# A minibinder on the helical surface of kynureninase

Target, kynureninase from Gammaproteobacteria: MEVGVELQASADMTKVRDKSRRLGELFIQLVETHCEGMGFALASPRDAERRGSQVSFTHEHAYPIMQALIARNIIGDFRAPDILRFGFAPLYVRHVDIWDTVQALADIMTTGEWDKPQYKQRSAVT

Starting design, a 66-residue minibinder: QNEAEIRLSASFFGLKGDKTFRLIAEKDGDELVITPISLEEQTDEELEAFMRYSSVFRSSYRKRNR

Backbone model:
């Protein structure tokens, strides 16, 4: 009867999906307040029912910004030409982690860290 | 900066309806604390719901601004 114990430890997928929705809503609100006026625009549906598990913002300098985030071990995705895309794994991500992510993003923008040459160099086409 | 004013939906808190709430989000150690800042349409049910989805609910409720 050991199988039952491990199955009971399995995540409730409904609760996982609900947390993913909440993490996304929190992320959107924190970017729009902490990074106000810094050139980010929401590219995902604002309505959580329509958005899915990922949140995208556009930014003129999306590539170097994402490289700066990755250098801080904040793993998101760049989608050409100008999209920063974030997915948060609800089994592991806490709401405070969303706060810390947005704080790091704001720091990258206010210090100009994204503008460093190493973050603006894209993968070689050659 | 350790706090932000945010707006979260009724559905974020497991509540029915289309209402949004104005709240202060604040980092306190390893937790995010969410405190409502508007009293005008907040019920005991709403306050209980905030507590369910916040890491720590603080009883210090800000007085209503006009």
């Amino acid at each position: 009867m050991e199988v039952g114990v491990e199955l009971q430890a399995s995540a409730d997928m409904t609760k996982v999906r609900d947390k993913s929705r909440r993490l996304g809503e929190l992320f959107i609100q924190l970017v729009e307040t902490h990074c106000e006026g810094m050139g980010f625009a929401l590219a995902s549906p604002r309505d959580a029912e329509r958005r899915g598990s990922q949140v995208s913002f556009t930014h003129e300098h999306a590539y170097p910004i994402m490289q700066a985030l990755i250098a801080r071990n904040i793993i998101g995705d760049f989608r050409a030409p100008d999209i920063l895309r974030f997915g948060f794994a609800p089994l592991y991500v806490r709401h405070v982690d969303i706060w810390d992510t947005v704080q790091a993003l704001a720091d990258i923008m206010t210090t100009g860290e994204w503008d460093k040459p190493q973050y603006k160099q894209r993968s070689a086409v050659t | 900066q350790n706090e932000a004013e945010i707006r979260l939906s009724a559905s974020f808190f497991g509540l029915k309806g289309d209402k949004t709430f104005r709240l202060i989000a604040e980092k306190d150690g390893d937790e995010l604390v969410i405190t409502p800042i508007s009293l005008e349409e907040q019920t005991d049910e709403e306050l209980e719901a905030f507590m369910r989805y916040s890491s720590v609910f603080r009883s210090s409720y800000r007085k209503r601004n006009r």

The site is largely helical. One stretch of the target runs from Arg22 to His34, and another includes His95, Val96, Trp99 and Asp100, next to the loop residue Arg94. The binder lays its first strand along the former, while its second and third strands face the latter. All structures and effects described here come from a structural model and are plausible but untested predictions.

## The strands and their helical partners

Trial 1, I6Q+S9P+A25S, ranks far worse than the starting design, and the model cannot place the variant reliably. In the starting binder, Ile6 rests on target Gln29, Ala25 rests on target Trp99, and Ser9 hydrogen-bonds to target Glu25 through both backbone and side chain. Proline has neither an amide hydrogen nor a hydroxyl, and the other changes make packing positions polar, so any of them could be responsible.

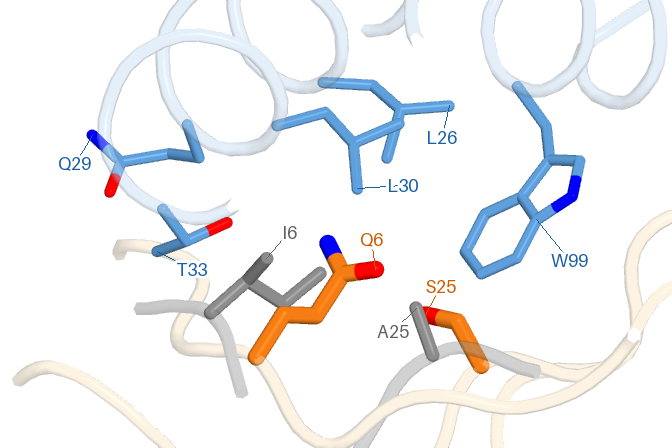
I6Q and A25S near target Gln29, Leu30 and Trp99, with old side chains gray, new ones orange and target residues blue. In every panel, a dashed line is a polar contact in that particular model; the description keeps to bonds found in a majority of the models.

In trial 2, K27R+Y61W is predicted to be very harmful, leaving no dependable binding mode. Binder Lys27 lies across target Val96 and Trp99 and forms a salt bridge with Asp100. Arginine keeps that charge, and binder Tyr61 has no lasting contact with the target, so the contacts do not explain the loss.

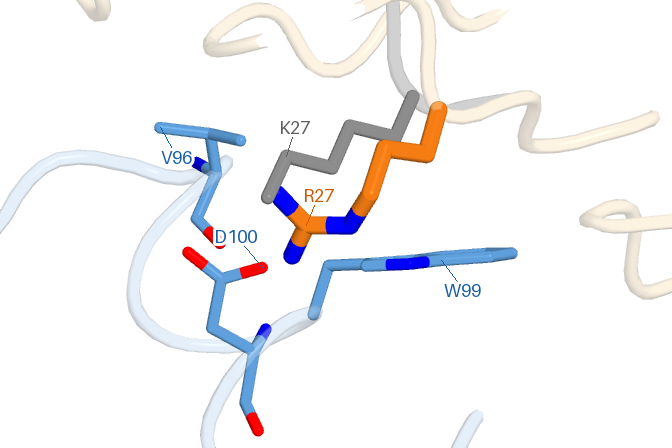
K27R, laid onto the earlier pose, with target Val96, Trp99 and Asp100.

L8F+D30Y, trial 3, underperforms badly in silico, and its placement is uncertain. Binder Leu8 sits against target Glu25, while binder Asp30 grazes target Arg94 and Val96. An aromatic ring may be too bulky at either position.

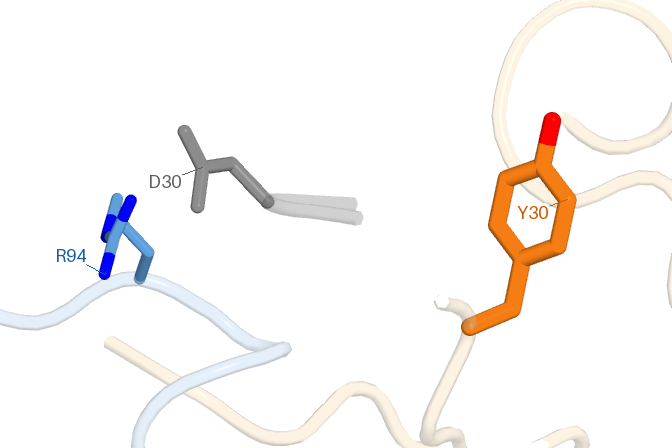
D30Y, laid onto the earlier pose, beside target Arg94.

Trial 4, A4I+K27R+K63R, ranks better and becomes the running best. Where binder Ala4 touches target His34 and Trp99, Ile4 also reaches Leu30 and Thr33, plausibly filling a partly hydrophobic hollow. Binder Arg27 retains the lysine's packing and salt bridge, although it approaches the like-charged target Arg94. Binder Arg63 makes no steady contact. The credit cannot be divided, but arginine is evidently acceptable at 27, which turns suspicion in trial 2 toward Y61W.

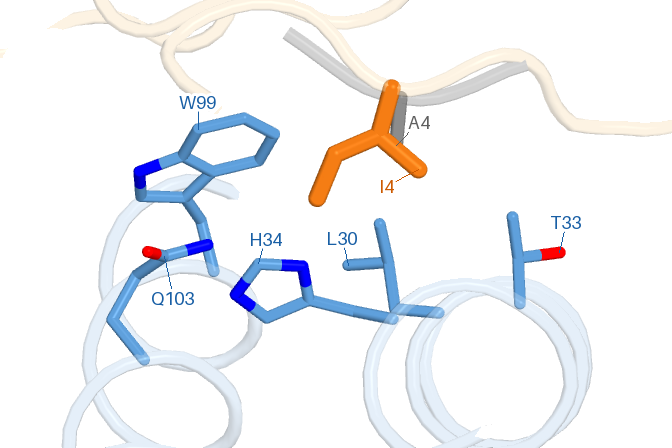
A4I among target Leu30, Thr33, His34 and Trp99.

## Around Glu25 and the binder's periphery

With S9N+F12R, trial 5 scores far below the running best and yields no trustworthy pose. Binder Phe12 normally lies on target Arg22 and Glu25, and an arginine there could be repelled by Arg22. Asparagine may also be too long to reproduce the hydrogen bonding of binder Ser9.

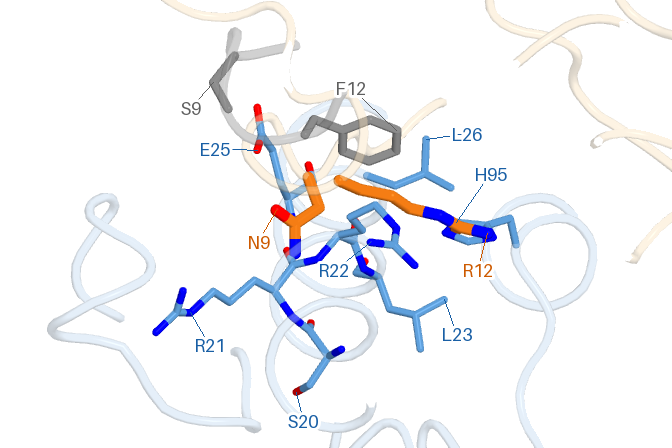
F12R and S9N, laid onto the earlier pose, near target Arg22, Glu25 and Leu26.

Trial 6, R7T+Q42F, is predicted to be harmless but no improvement, so it is not kept. Binder Thr7 only brushes target Glu25 and Gln29, lacking the backbone hydrogen bond from Arg7 to Gln29. Binder position 42 stays off the interface, while binder Val56 gains contact with target His95. The lost bond appears dispensable or compensated.

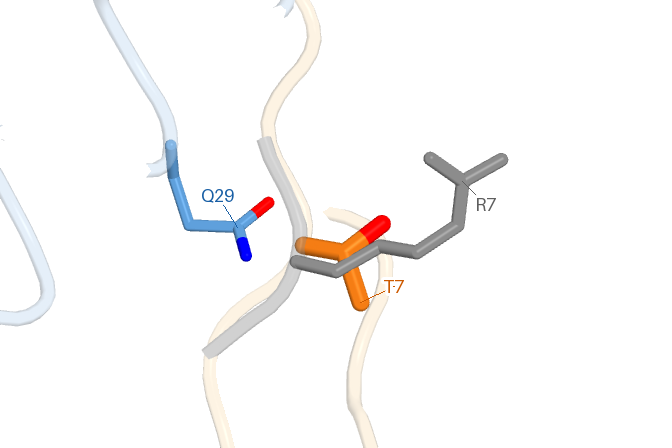
R7T beside target Gln29.

I34L+L39E outperforms the running best in trial 7 in silico and replaces it. Neither binder position touches the target steadily, and the backbone bond from binder Arg7 to target Gln29 disappears, so the contacts offer no explanation. An effect on the binder's own fold is possible.

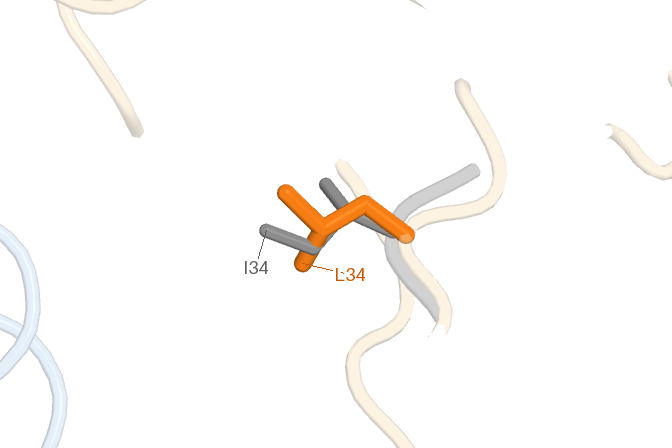
I34L, with no target residue close enough to be drawn.

## The neighborhood of Trp99 and the flanking contacts

Trial 8 combines L8A+R27E+Y53P and ranks far worse, with no settled pose. Alanine shortens binder Leu8, which by now packs against target Glu25 and Gln29. Glutamate at binder position 27 would face the like-charged target Asp100. Proline removes the binder Tyr53 ring from target Arg22 and may disrupt the binder's helix.

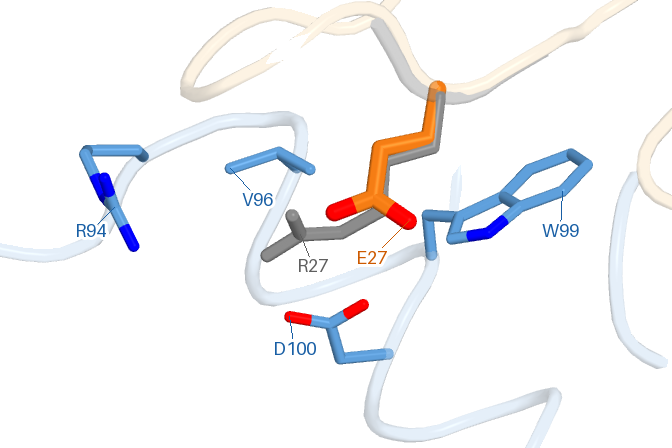
R27E with target Arg94, Val96, Trp99 and Asp100.

Q1K+S9N+A25L is predicted to be strongly harmful in trial 9. Binder Asn9 merely skims target Glu25, without the serine's hydrogen bonds, and Lys1 gives up a faint contact with target Gln103. Binder Leu25 adds target Leu30 to its Trp99 contact, but packing is lost elsewhere: binder Ile4 leaves target Thr33, Leu8 leaves Glu25, and Arg27 leaves Val96. The larger side chain may wedge the surfaces apart.

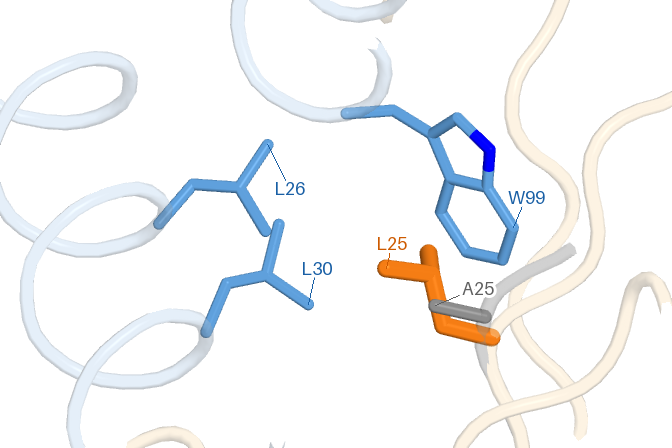
A25L near target Leu26, Leu30 and Trp99.

Trial 10, R27Y+D30K, falls far below the running best in score and has no reliable placement. In the running best, binder Arg27 pairs with target Asp100, and binder Asp30 now pairs with target Arg94. Tyrosine cannot form the first salt bridge, and lysine would turn the second into a repulsion.

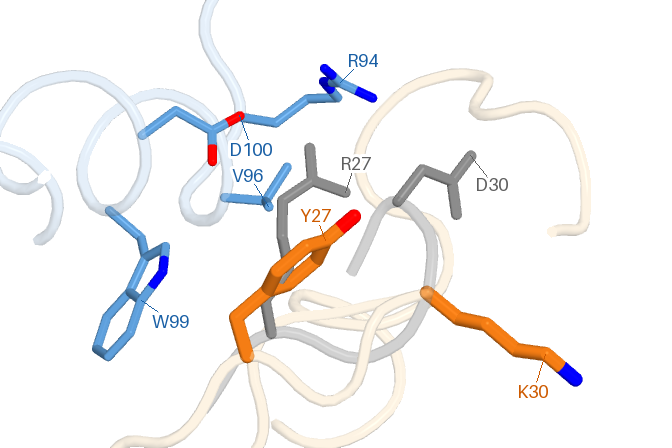
R27Y and D30K with target Arg94, Val96, Trp99 and Asp100.

In trial 11, F12L+E26A underperforms by a wide margin in silico. Binder Leu12 still meets target Arg22 and Glu25, and binder position 26 stays at the fringe of target Trp99. The unchanged contacts leave the drop unexplained, though a flat ring may cover Arg22 better than leucine can.

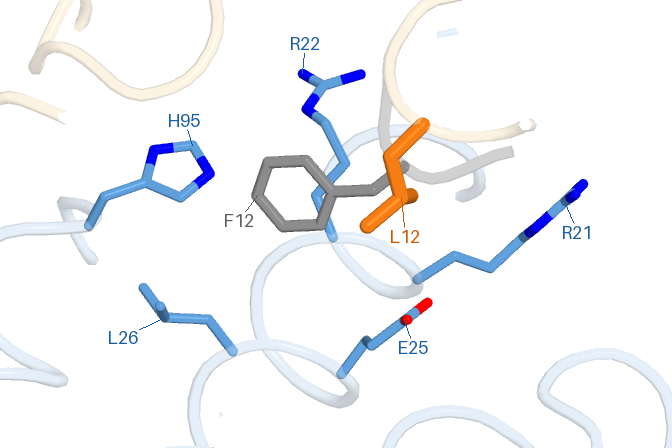
F12L near target Arg22, Glu25 and Leu26.

## The patch around Leu26 and His95

Trial 12, E31L+L32K, ranks much worse. Binder Leu32 nestles among target Leu26, His95, Val96 and Trp99, whereas Lys32 holds no contact, probably because burying its charge is costly. The pose shifts, and binder Leu31 takes over His95, Val96 and Trp99, where Glu31 only grazed Val96. Binder Ile6 gains target Trp99 and Arg7 hydrogen-bonds to target Thr33, but Ile4 loses target Leu30, Thr33 and His34. New contacts need not make up for those they displace.

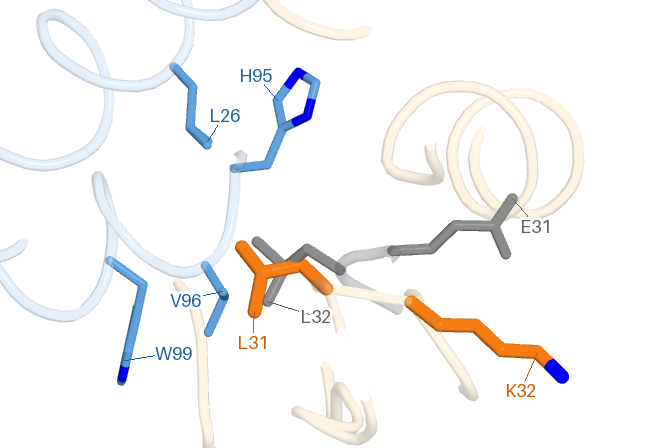
L32K and E31L, with the old binder laid onto the new pose, near target Leu26, His95, Val96 and Trp99.

For trial 13, I4L+L32W is predicted to be severely harmful, and the model finds no convincing pose. Tryptophan may overfill the space held by binder Leu32. Leucine at binder position 4 moves the side chain's branch point, which could spoil its fit against target Leu30 and His34.

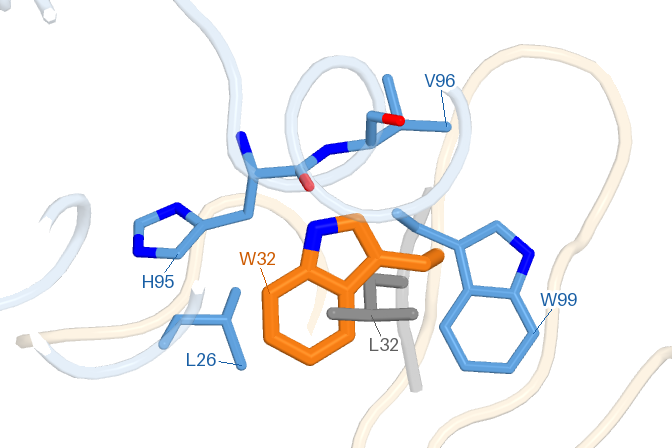
L32W among target Leu26, His95, Val96 and Trp99.

A25W+L32V scores far below the running best in trial 14, also with an uncertain pose. A large indole replaces the binder methyl group that touches target Trp99, inviting a clash, while valine at binder position 32 may fall short of target Leu26.

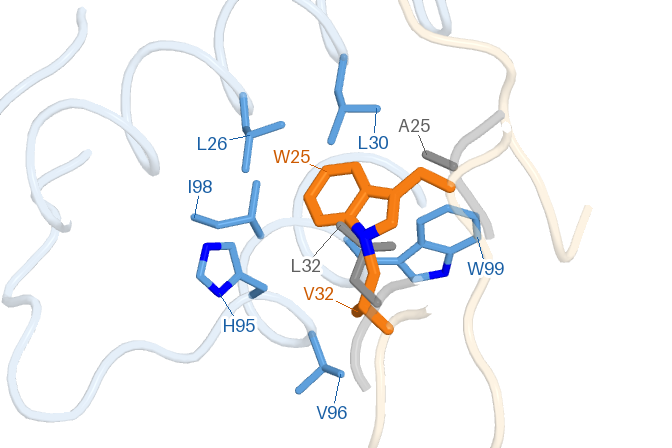
L32V and A25W near target Leu26, Leu30, His95 and Trp99.

Trial 15, S38D+S55P, is predicted to be helpful and becomes the running best. Neither binder serine has a steady target contact, nor does the new Asp38, but Pro55 settles against target His95. Proline offers a nonpolar ring and may stiffen its loop, a reasonable explanation although S55P is not tested alone.

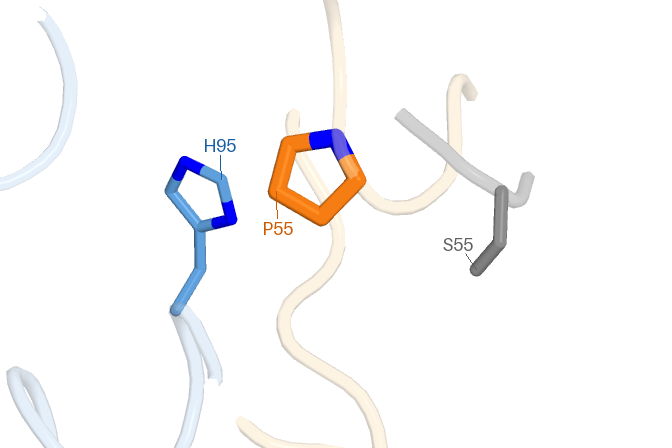
S55P beside target His95, with the old binder laid onto the new pose.

In trial 16, R27F+L32I ranks far worse and cannot be placed with confidence. Phenylalanine at binder position 27 has no charge to offer target Asp100. Isoleucine matches binder Leu32 in size, but it branches nearer the backbone and may fit the patch less well.

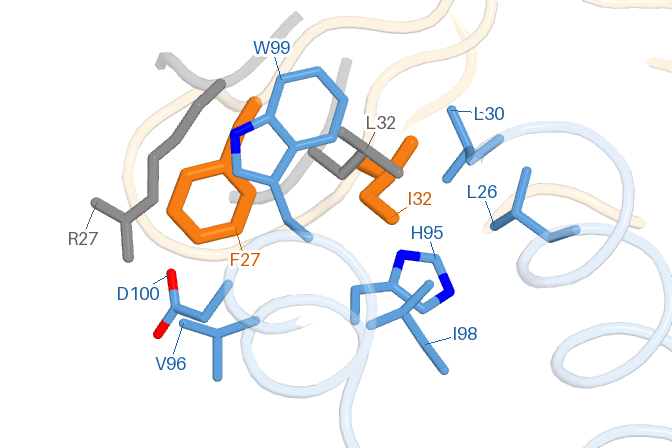
L32I and R27F near target Leu26, His95, Val96, Trp99 and Asp100.

## The rim near His34 and Asp100

N2E+L23A, trial 17, scores about level with the running best and is not carried forward. Binder Glu2 hydrogen-bonds to target His34, where Asn2 only brushed target Trp99, and binder position 23 remains out of contact. A bond at the rim may gain little because water competes for it.

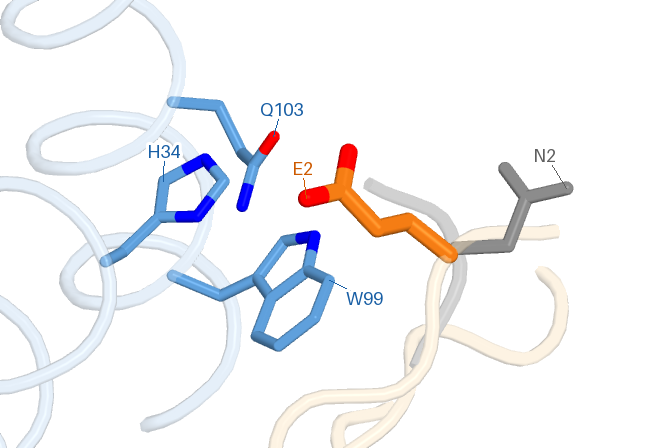
N2E near target His34, Trp99 and Gln103.

Trial 18, E5R+R27K, underperforms heavily in silico. Binder Lys27 keeps the packing on target Val96 and Trp99 and the salt bridge to Asp100, without the close approach to Arg94. Binder position 5 only grazes target Thr33, before and after. The contacts do not account for the result, and the charge reversal at 5 may matter as much as the return to lysine.

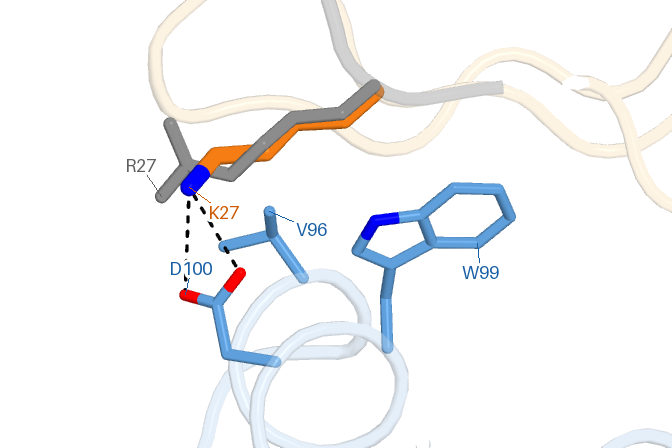
R27K with target Val96, Trp99 and Asp100.

## The interface as a whole

The best design overall is that of trial 15, carrying A4I+K27R+I34L+S38D+L39E+S55P+K63R. It ranks far better than the start, and its interface is predicted with confidence.

Final design: QNEIEIRLSASFFGLKGDKTFRLIAERDGDELVLTPIDEEEQTDEELEAFMRYSPVFRSSYRRRNR

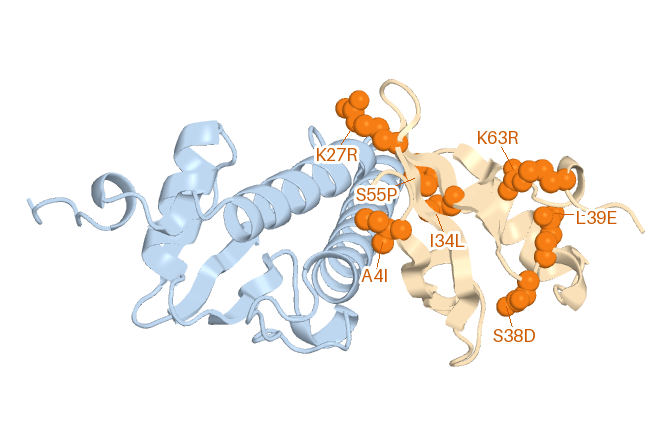
The whole final complex, with the target pale blue, the binder pale orange and side chains that differ from the start as orange spheres.

The predictions favor closely fitted nonpolar side chains around target Trp99. Binder Ile4 packs between it and target Leu30, Thr33 and His34, with binder Ile6 alongside on Gln29 and Leu30. A small alanine suits binder position 25, and leucine suits position 32, against target Leu26, His95, Val96 and Trp99. Binder Pro55 adds cover on target His95.

Binder position 27 appears to need a long, positive side chain that crosses target Val96 and Trp99 to reach Asp100, with arginine in the best design. At the other end, the predictions favor binder Ser9 hydrogen-bonding to target Glu25, Leu8 packing beside it, and the aromatic Phe12 and Tyr53 on target Arg22.

The model disfavors variants that put bulk at binder position 25, replace Leu32 or Ser9, remove the positive charge at 27, or lose the ring at 12. Because every trial combines changes, these are patterns across variants and not isolated effects.